An antibody Fv against a SnoaL-like domain-containing protein

The target is a SnoaL-like domain-containing protein from Alphaproteobacteria.

Target sequence: MVRFLDAWARKSVEDIISMVTDDVVLESAFGPDSHGKRFVGKKAFAEGTVRFFDVLKDMSSKDRTYAIMGDKGFTEATRTYTDAAGKRVTVRVCDIFDFRDGKVSSKRAYIKQLTAE

Starting Fv, numbered sequentially along each chain: VH: EVQLQESGPSLVKPSQTLSLTCSVTGDSIDFAFSSWIRKFPGNKLEYMGYILDEEVYSYHPSLKSRISITRDTSKNQYYLQLNSVTTEDTATYYCARRNLRYWGQGTSVTVSS VL: DIVLTQSPATLSVTPGDSVSLSCRASQSVGRGLHWYQQKSHESPRLLIKYTSQSISGIPSRFSGSGSGTDFTLSINSVETEDFGMYFCQQSQNMPFTFGGGTKLEIK

Structure prediction before any mutation:
């Protein structure tokens, strides 16, 4: 998990996909379904990860904490990025991981919803 | 041992298309970035672009209208096509992979009448 | 485009000296800064990835440090085989860019 988070912070897609199972599932914080947009399999995961980094330009994270318990991992962080309208956004995010055979088998992303000021 | 070898013409006339092949041994080109870099006279390096797969690739903005990077996983090769070349495209061309961990030996290409 | 400025342009040293090469980015590249060596008539060779991560087969006298916009490649006790060009490269945003290089030469 720590190596995966480091690869994610570096935005190293190759290192990220080397650490996932062939049947990995990525669930984005956004999308049309209750679980967000889902990417199933290593190919879809890789393609989705590249697009994620392209969309969230200047993305960074700070104050990251994490915990690992058996085959599950959790992380929280403060994410700052530039949205499509050019506005800087700062939100709290959470990712839940499942592991199998020392690799990530799922990553489920959650994000605090910003509401009216 | 991972080895990369560029192949293609060393001389191309202006307005023609430069086509290069990178042959890869010792590593699969699948699920990894495959890149082209060129070095101009005067030691200036330019990252030309990459391909991950047929859905995911990216090119240097100055080349976007005339560059194509493609691959053939069955031959474990990837390719550079640069259209409408000028003398300013004279350079040594390198293929490089795994976030520029592995490099070919480079191939010198001159664009001249 | 992120501009990488390397200094000095040329560094003349005697074998056995320890040296530092600078790379400065026009905007933050996080840790996505890499160092390459290129000797005459050779292809570039990756020395350091992601600011400070070592590469298998590269002598331990090479090390990297820095963050954000200011990065340093250090060579502890330069050997005769180390003379040549050194480039930094950022992988934070496309287009990925290279620095103009530092020539390390014998005094």
């Amino acid at each position: 998990m720590v190596r995966f988070l480091d690869a994610w912070a570096r935005k190293s897609v190759e290192d990220i996909i080397s650490m996932v199972t062939d049947d990995v599932v990525l669930e984005s914080a956004f999308g049309p379904d209750s679980h967000g947009k889902r990417f199933v399999g290593k190919k879809a995961f890789a393609e989705g990860t590249v697009r994620f980094f392209d969309v969230l330009k200047d993305m960074s994270s700070k104050d990251r904490t994490y915990a690992i318990m058996g085959d599950k991992g959790f992380t929280e962080a403060t994410r700052t990025y530039t949205d499509a309208a050019g506005k800087r956004v700062t939100v709290r995010v959470c990712d839940i991981f499942d592991f199998r055979d020392g690799k990530v088998s799922s990553k489920r992303a959650y994000i605090k919803q910003l509401t009216a000021e | 041992e991972v080895q990369l070898q560029e192949s293609g013409p060393s001389l191309v006339k202006p307005s023609q298309t430069l086509s290069l092949t990178c042959s890869v041994t010792g590593d699969s080109i699948d699920f990894a970035f495959s890149s082209w870099i060129r070095k101009f006279p005067g030691n200036k390096l330019e990252y030309m672009g990459y391909i991950l797969d047929e859905e995911v690739y990216s090119y240097h903005p100055s080349l976007k209208s005339r560059i194509s990077i493609t691959r053939d996983t069955s031959k474990n090769q990837y390719y550079l096509q640069l259209n409408s070349v000028t003398t300013e495209d004279t350079a040594t061309y390198y293929c490089a992979r795994r976030n520029l961990r592995y490099w070919g030996q480079g191939t010198s290409v001159t664009v001249s009448s | 485009d992120i501009v990488l400025t390397q200094s000095p342009a040329t560094l003349s040293v005697t074998p056995g000296d320890s040296v530092s090469l600078s790379c400065r980015a026009s905007q933050s590249v996080g840790r996505g800064l890499h160092w390459y060596q290129q000797k005459s008539h050779e292809s570039p060779r990756l020395l350091i990835k992601y600011t400070s991560q070592s590469i298998s087969g590269i002598p331990s006298r090479f090390s990297g440090s820095g963050s954000g916009t200011d990065f340093t490649l250090s060579i502890n006790s330069v050997e005769t085989e180390d003379f040549g060009m050194y480039f930094c490269q950022q992988s934070q945003n496309m287009p990925f860019t290279f620095g103009g290089g530092t020539k390390l030469e014998i005094k």

All structures here are computed rather than measured, so every effect on binding should be read as a prediction.

The first variant combines heavy-chain Ala32→Asn with light-chain Gln27→Lys and Tyr50→Gln, and predicted binding gets worse than that of the starting design, which remains the running best. Light-chain Tyr50, in CDR-L2, had packed against target Arg10 and Ser12 and hydrogen-bonded to the serine, while the other two positions contributed little. Losing the ring is a plausible cause, but the variant cannot be placed reliably on the target.

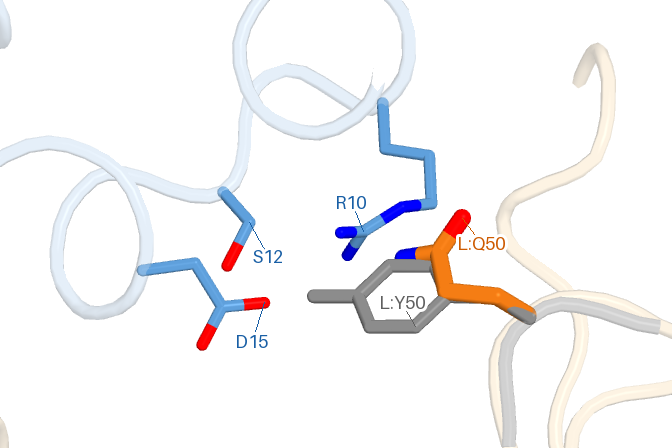
Light-chain Tyr50→Gln, overlaid on the earlier pose, with the old side chain gray, the new one orange, and target Arg10, Ser12 and Asp15 blue. These views use one predicted model apiece and draw its polar contacts as dashes; a bond that most other predictions lack is treated as absent in the text.

As a result of heavy-chain Phe31→Met, Asp53→Asn and Asn99→Leu, predicted affinity decreases. Phe31, in CDR-H1, had rested on target Lys42 and Lys43, whose long hydrocarbon stems suit an aromatic face. Asp53 had formed a salt bridge with that same Lys43, and Asn99 only grazed the target. With no dependable pose, the effects cannot be separated.

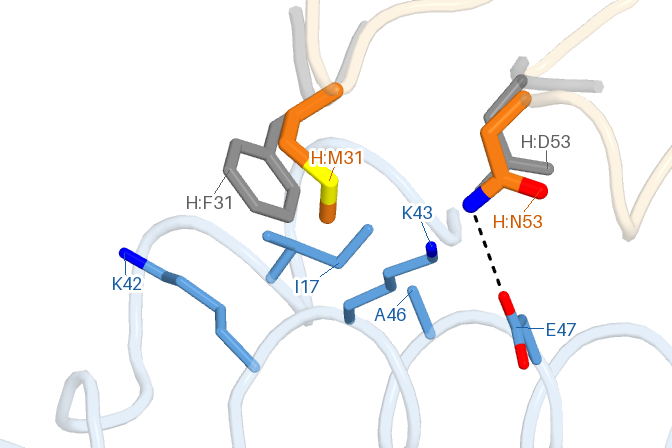
Heavy-chain Phe31→Met and Asp53→Asn near target Lys42, Lys43 and Glu47.

Heavy-chain Phe31→Asn and Glu55→Gly may render the binder less potent than the running best. Asparagine is a small, polar substitute for the ring, and glycine removes the CDR-H2 side chain that lay against target Glu47. Glycine could also loosen the backbone that hydrogen-bonded to target Arg51, although the new pose is uncertain.

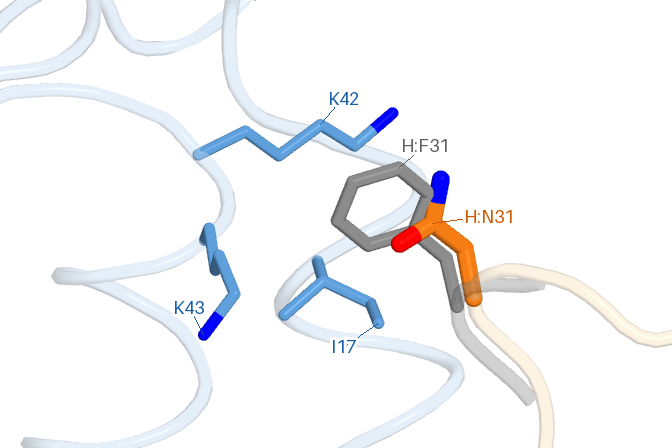
Heavy-chain Phe31→Asn, overlaid on the earlier pose, beside target Ile17, Lys42 and Lys43.

The combination of heavy-chain Glu55→Pro and Arg98→Met with light-chain Tyr50→Arg renders the binder less potent in the prediction, with no clear binding arrangement. Methionine cannot keep the salt bridge from Arg98, in CDR-H3, to target Glu14. Proline constrains the backbone near target Arg51, and the new arginine would bring like charge toward target Arg10.

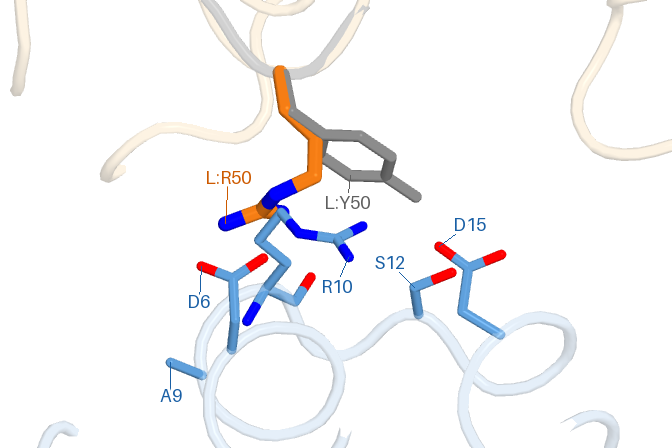
Light-chain Tyr50→Arg, overlaid on the earlier pose, near target Arg10, Ser12 and Asp15.

Swap in heavy-chain Ala32→Ser, Phe33→Leu and Val56→Ile, and the Fv ends up a weaker predicted binder. Ala32 only brushed the target, but Phe33 had covered target Val13, Glu14 and Val50, and Val56 had packed on target Glu47 and Val50. Reshaping both neighbors of Val50 may spoil the fit, though the model offers no firm pose.

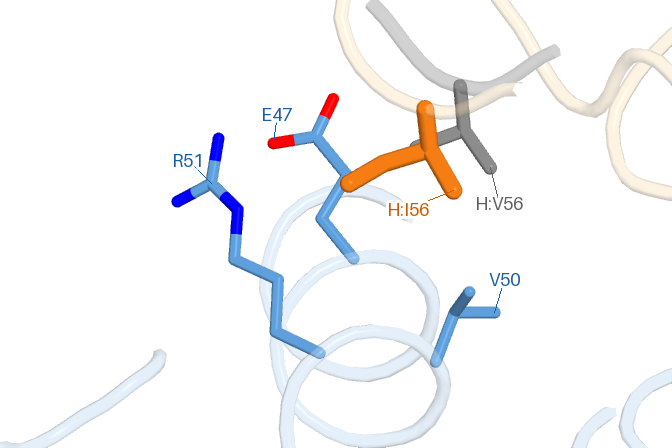
Heavy-chain Val56→Ile beside target Glu47, Val50 and Arg51.

When it comes to heavy-chain Phe31→Ile with light-chain Arg31→Asn, modeled binding gets worse and the placement becomes doubtful. A branched side chain replaces the flat ring on the target's lysines. In CDR-L1, asparagine gives up the salt bridge to target Asp6, although it also removes a like charge near target Arg10.

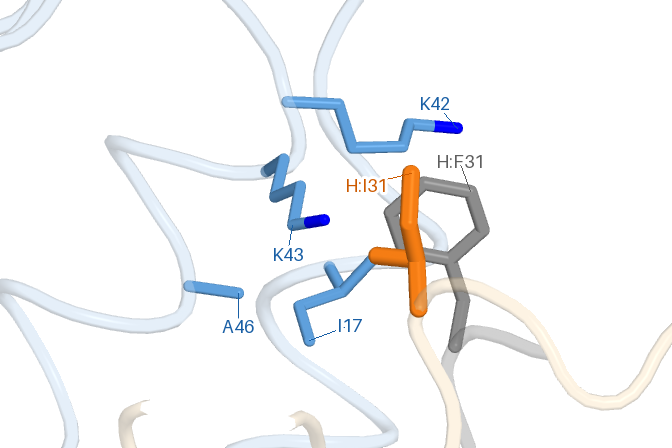
Heavy-chain Phe31→Ile among target Ile17, Lys42, Lys43 and Ala46.

With heavy-chain Phe33→Tyr and light-chain Asn93→Gln, computed affinity decreases. Asn93, in CDR-L3, had only skimmed target Asp58. Tyrosine adds a hydroxyl near target Val13 and Val50, which could be costly if buried without a partner, but no trustworthy pose confirms this.

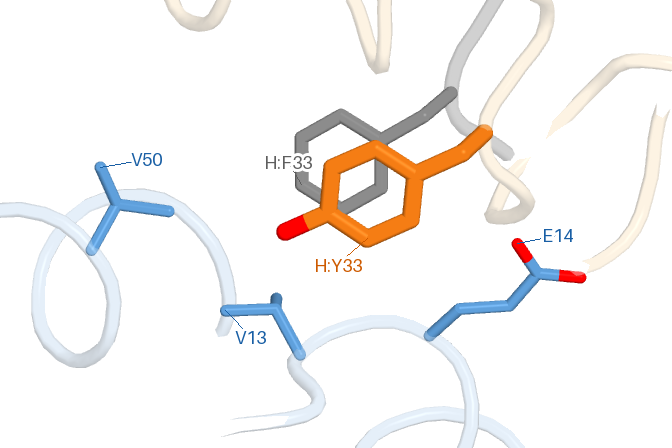
Heavy-chain Phe33→Tyr beside target Val13, Glu14 and Val50.

Heavy-chain Phe33→Leu, Glu55→Asp and Val56→Ile may leave the binder less potent than the running best. The leucine and isoleucine pair recurs, now with a shorter acid where Glu55 packed on target Glu47. The pose is again unresolved, and neither member of the pair can be blamed alone.

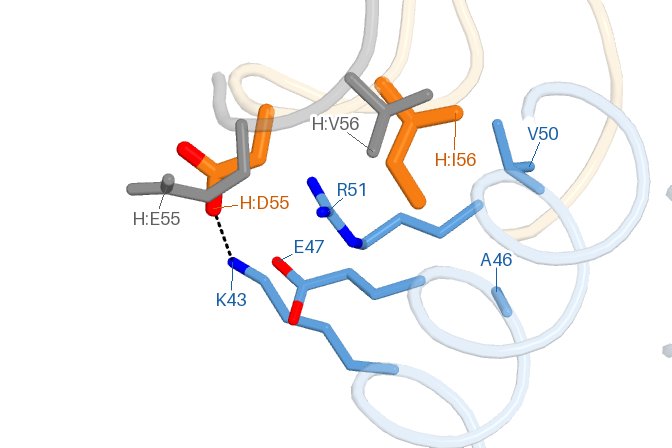
Heavy-chain Val56→Ile and Glu55→Asp near target Glu47, Val50 and Arg51.

Heavy-chain Arg98→Gln, together with light-chain Arg31→His and Gln92→Tyr, renders the binder less potent by prediction. The arginines had paired with target Glu14 and Asp6, respectively, and neither replacement is reliably charged. Tyrosine adds bulk where Gln92 lightly met target Lys11. Lost charge pairing is a reasonable inference, though the binding geometry is unclear.

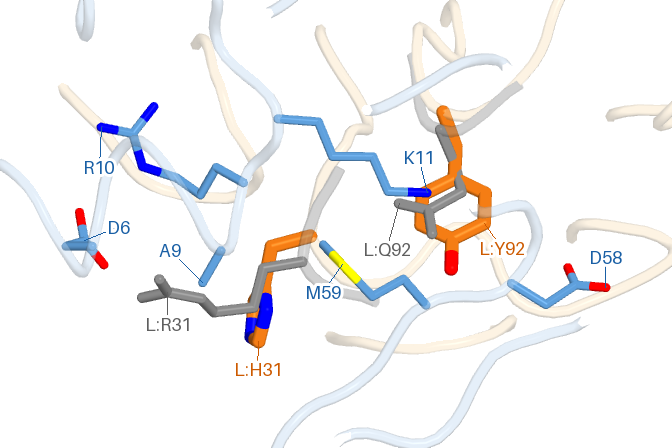
Light-chain Gln92→Tyr and Arg31→His near target Asp6, Arg10, Lys11 and Asp58.

Introduce heavy-chain Ala32→Asn and light-chain Gln27→Glu, and the result is a weaker predicted binder without a settled pose. Ala32 made only glancing contact with target Glu14, and Gln27 had no lasting partner, so the old contacts do not explain the loss.

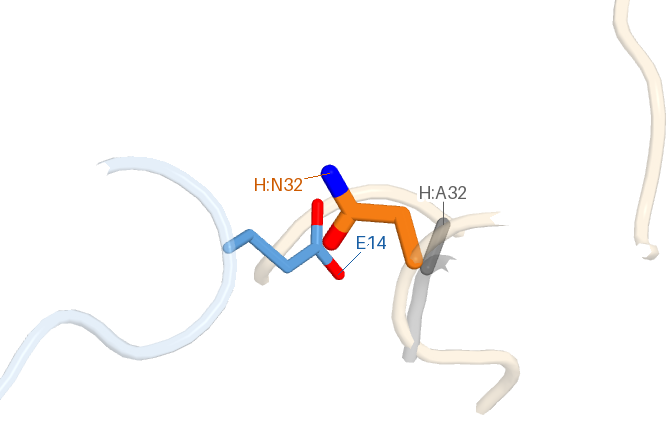
Heavy-chain Ala32→Asn, overlaid on the earlier pose, beside target Glu14.

Now, when it comes to heavy-chain Asp53→Asn and light-chain Gly30→Gln, predicted binding gets better, and this variant becomes the running best. Asp53 had paired with target Lys43 but also sat close to the like charge of target Glu47. Neutral asparagine gives up the salt bridge and hydrogen-bonds to Glu47 instead. Gln30 reaches target Lys11 with a hydrogen bond, where glycine had no steady contact. Elsewhere, heavy-chain Ala32 settles on target Glu14, and heavy-chain Glu55 loses its backbone bond to target Arg51. Relief of repulsion may help, but Asp53→Asn also appeared in a weaker variant, so the credit stays with the pair.

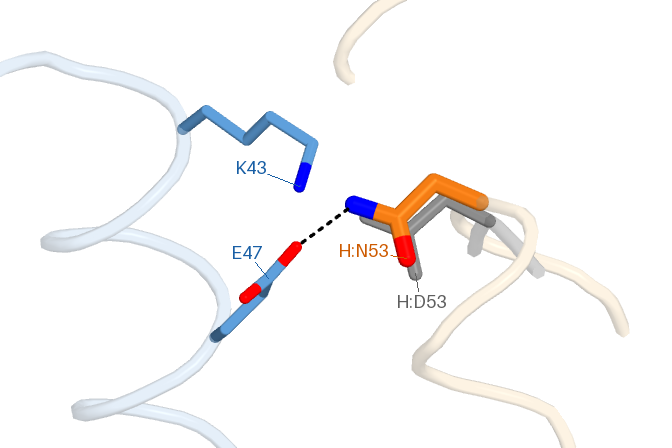
Heavy-chain Asp53→Asn beside target Lys43 and Glu47.

As a result of heavy-chain Ala32→Lys and Asn53→Ser with light-chain Asn93→Asp, predicted affinity falls sharply, and the running best stands. Serine may be too short to keep the hydrogen bond to target Glu47. Lysine enlarges a residue packed on target Glu14, and aspartate adds charge near target Lys57 and Asp58. No reliable pose shows which matters.

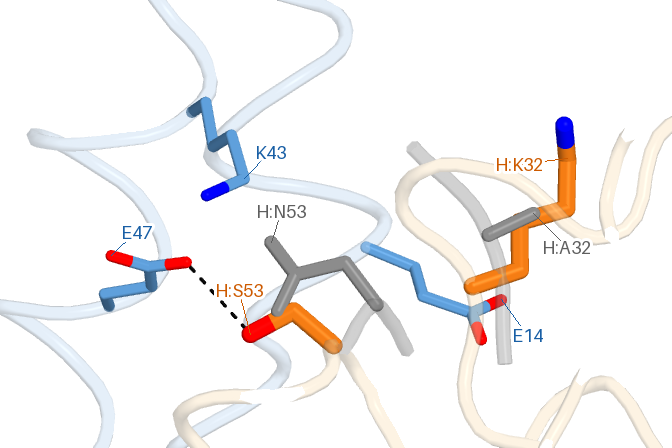
Heavy-chain Asn53→Ser and Ala32→Lys near target Glu14, Lys43 and Glu47.

Heavy-chain Phe31→Met and Tyr50→Arg with light-chain Tyr50→His may render the binder far less potent than the running best. Phe31 had packed on target Ile17, Lys42 and Lys43, light-chain Tyr50 on target Arg10 and Ser12, and heavy-chain Tyr50 had brushed target Val50. Losing these broad rings together probably costs packing, though the variant has no convincing placement.

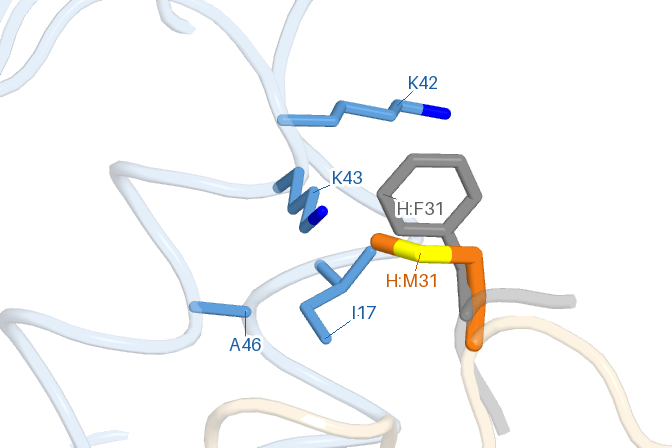
Heavy-chain Phe31→Met among target Ile17, Lys42, Lys43 and Ala46.

The set of heavy-chain Ile29→Leu and Ala32→Lys with light-chain Gly32→Leu renders the binder far more potent in the prediction, and all three changes are carried forward. Light-chain Leu32 packs on target Arg10 and Lys11, giving their stems a nonpolar surface that glycine lacked. Heavy-chain Lys32 still packs on target Glu14, without a salt bridge, and Leu29 makes no steady contact.

Nearby, light-chain Gln27 gains a hydrogen bond to target Asp58, and Gln30 trades its bond to target Lys11 for packing on Ser60. Light-chain Gln92 loses a bond to the target's Lys57 backbone, while heavy-chain Phe33 picks up packing on target Val50. Leu32 is the likeliest contributor, since Lys32 also featured in the much weaker variant with Ser53, but it is never tested alone.

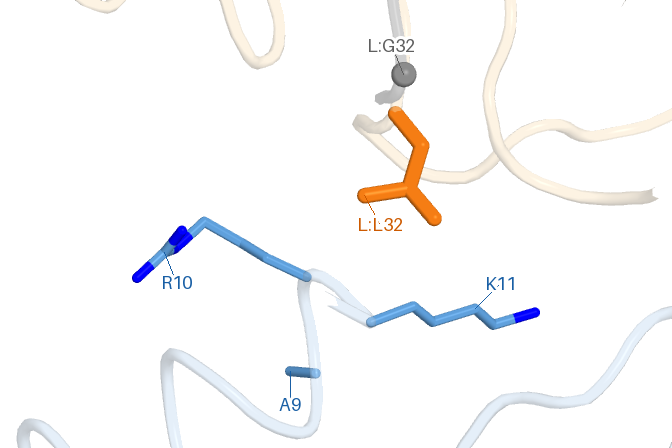
Light-chain Gly32→Leu beside target Ala9, Arg10 and Lys11.

Swap in light-chain Arg31→Lys, Gln53→Glu and Phe96→Tyr, and the Fv ends up a stronger predicted binder and the new running best. Glu53, in CDR-L2, forms a salt bridge with target Arg10, where glutamine had no stable partner. That pairing is the probable source of the gain, since positions 31 and 96 lack steady contacts both before and after. Arg31 had already lost its original link to target Asp6.

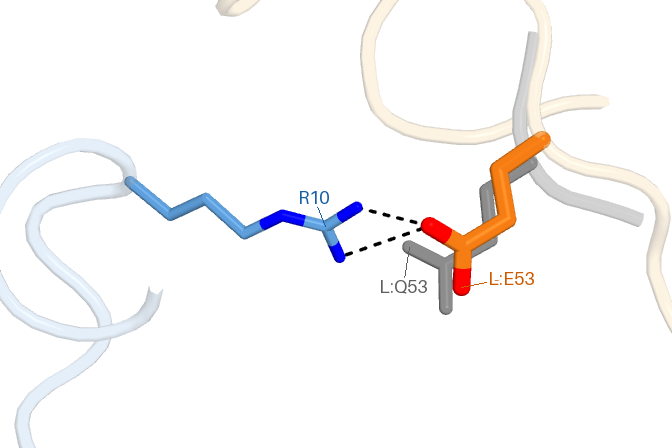
Light-chain Gln53→Glu beside target Arg10.

When it comes to heavy-chain Phe33→Leu and light-chain Pro95→Leu, modeled binding gets better, and both changes are kept. Leu33 retains the packing on target Val50 but gives up Val13 and Glu14, including the backbone hydrogen bond to Glu14. Meanwhile, heavy-chain Tyr50 closes on target Val50, and heavy-chain Leu52 on target Ala46 and Glu47. Light-chain position 95 has no steady contact in either form. The smaller residue may let CDR-H2 settle closer, but Phe33→Leu accompanied predicted losses alongside Val56→Ile, so any benefit appears to depend on context.

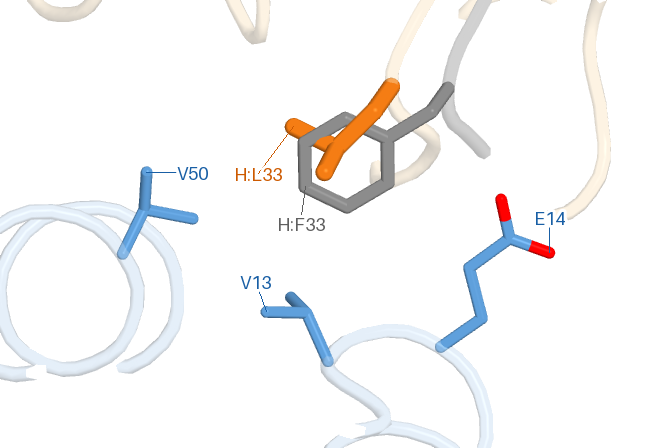
Heavy-chain Phe33→Leu near target Val13, Glu14 and Val50.

This last variant is the overall best, with a confidently modeled interface and much stronger predicted binding than the starting design.

Final Fv: VH: EVQLQESGPSLVKPSQTLSLTCSVTGDSLDFKLSSWIRKFPGNKLEYMGYILNEEVYSYHPSLKSRISITRDTSKNQYYLQLNSVTTEDTATYYCARRNLRYWGQGTSVTVSS VL: DIVLTQSPATLSVTPGDSVSLSCRASQSVQKLLHWYQQKSHESPRLLIKYTSESISGIPSRFSGSGSGTDFTLSINSVETEDFGMYFCQQSQNMLYTFGGGTKLEIK

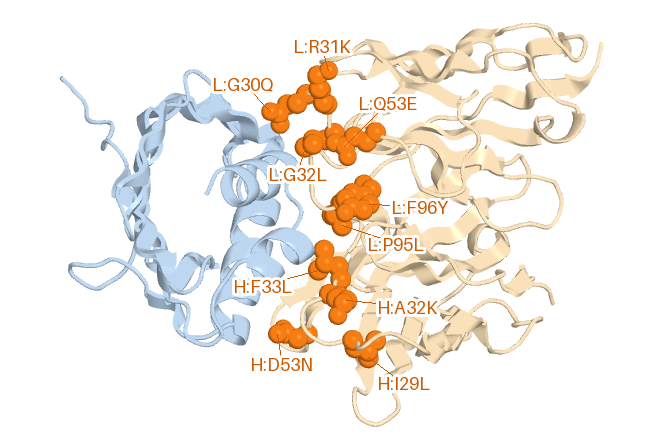
The final complex, with the target pale blue, the binder pale orange, and side chains that differ from the start as orange spheres.

The predictions favor nonpolar packing around target Val50, supplied by heavy-chain Leu33, Tyr50, Leu52 and Val56, and an aromatic ring at heavy-chain 31 against target Ile17, Lys42 and Lys43. Target Glu14 suits a positive partner, heavy-chain Arg98, whereas target Glu47 suits a neutral hydrogen-bonding amide, heavy-chain Asn53. Target Arg10 takes both packing and charge, from light-chain Leu32, Tyr50 and Glu53. The light-chain amides Gln27, Gln30, Gln92 and Asn93 supply hydrogen bonds to target Lys11, Asp58 and Met59, while light-chain Met94 covers target Phe53 and Asp54.

The predictions disfavor replacing heavy-chain Phe31 or light-chain Tyr50, neutralizing heavy-chain Arg98, and altering heavy-chain Glu55 or Val56. Each was tried only alongside other changes, so these are cautions rather than isolated effects.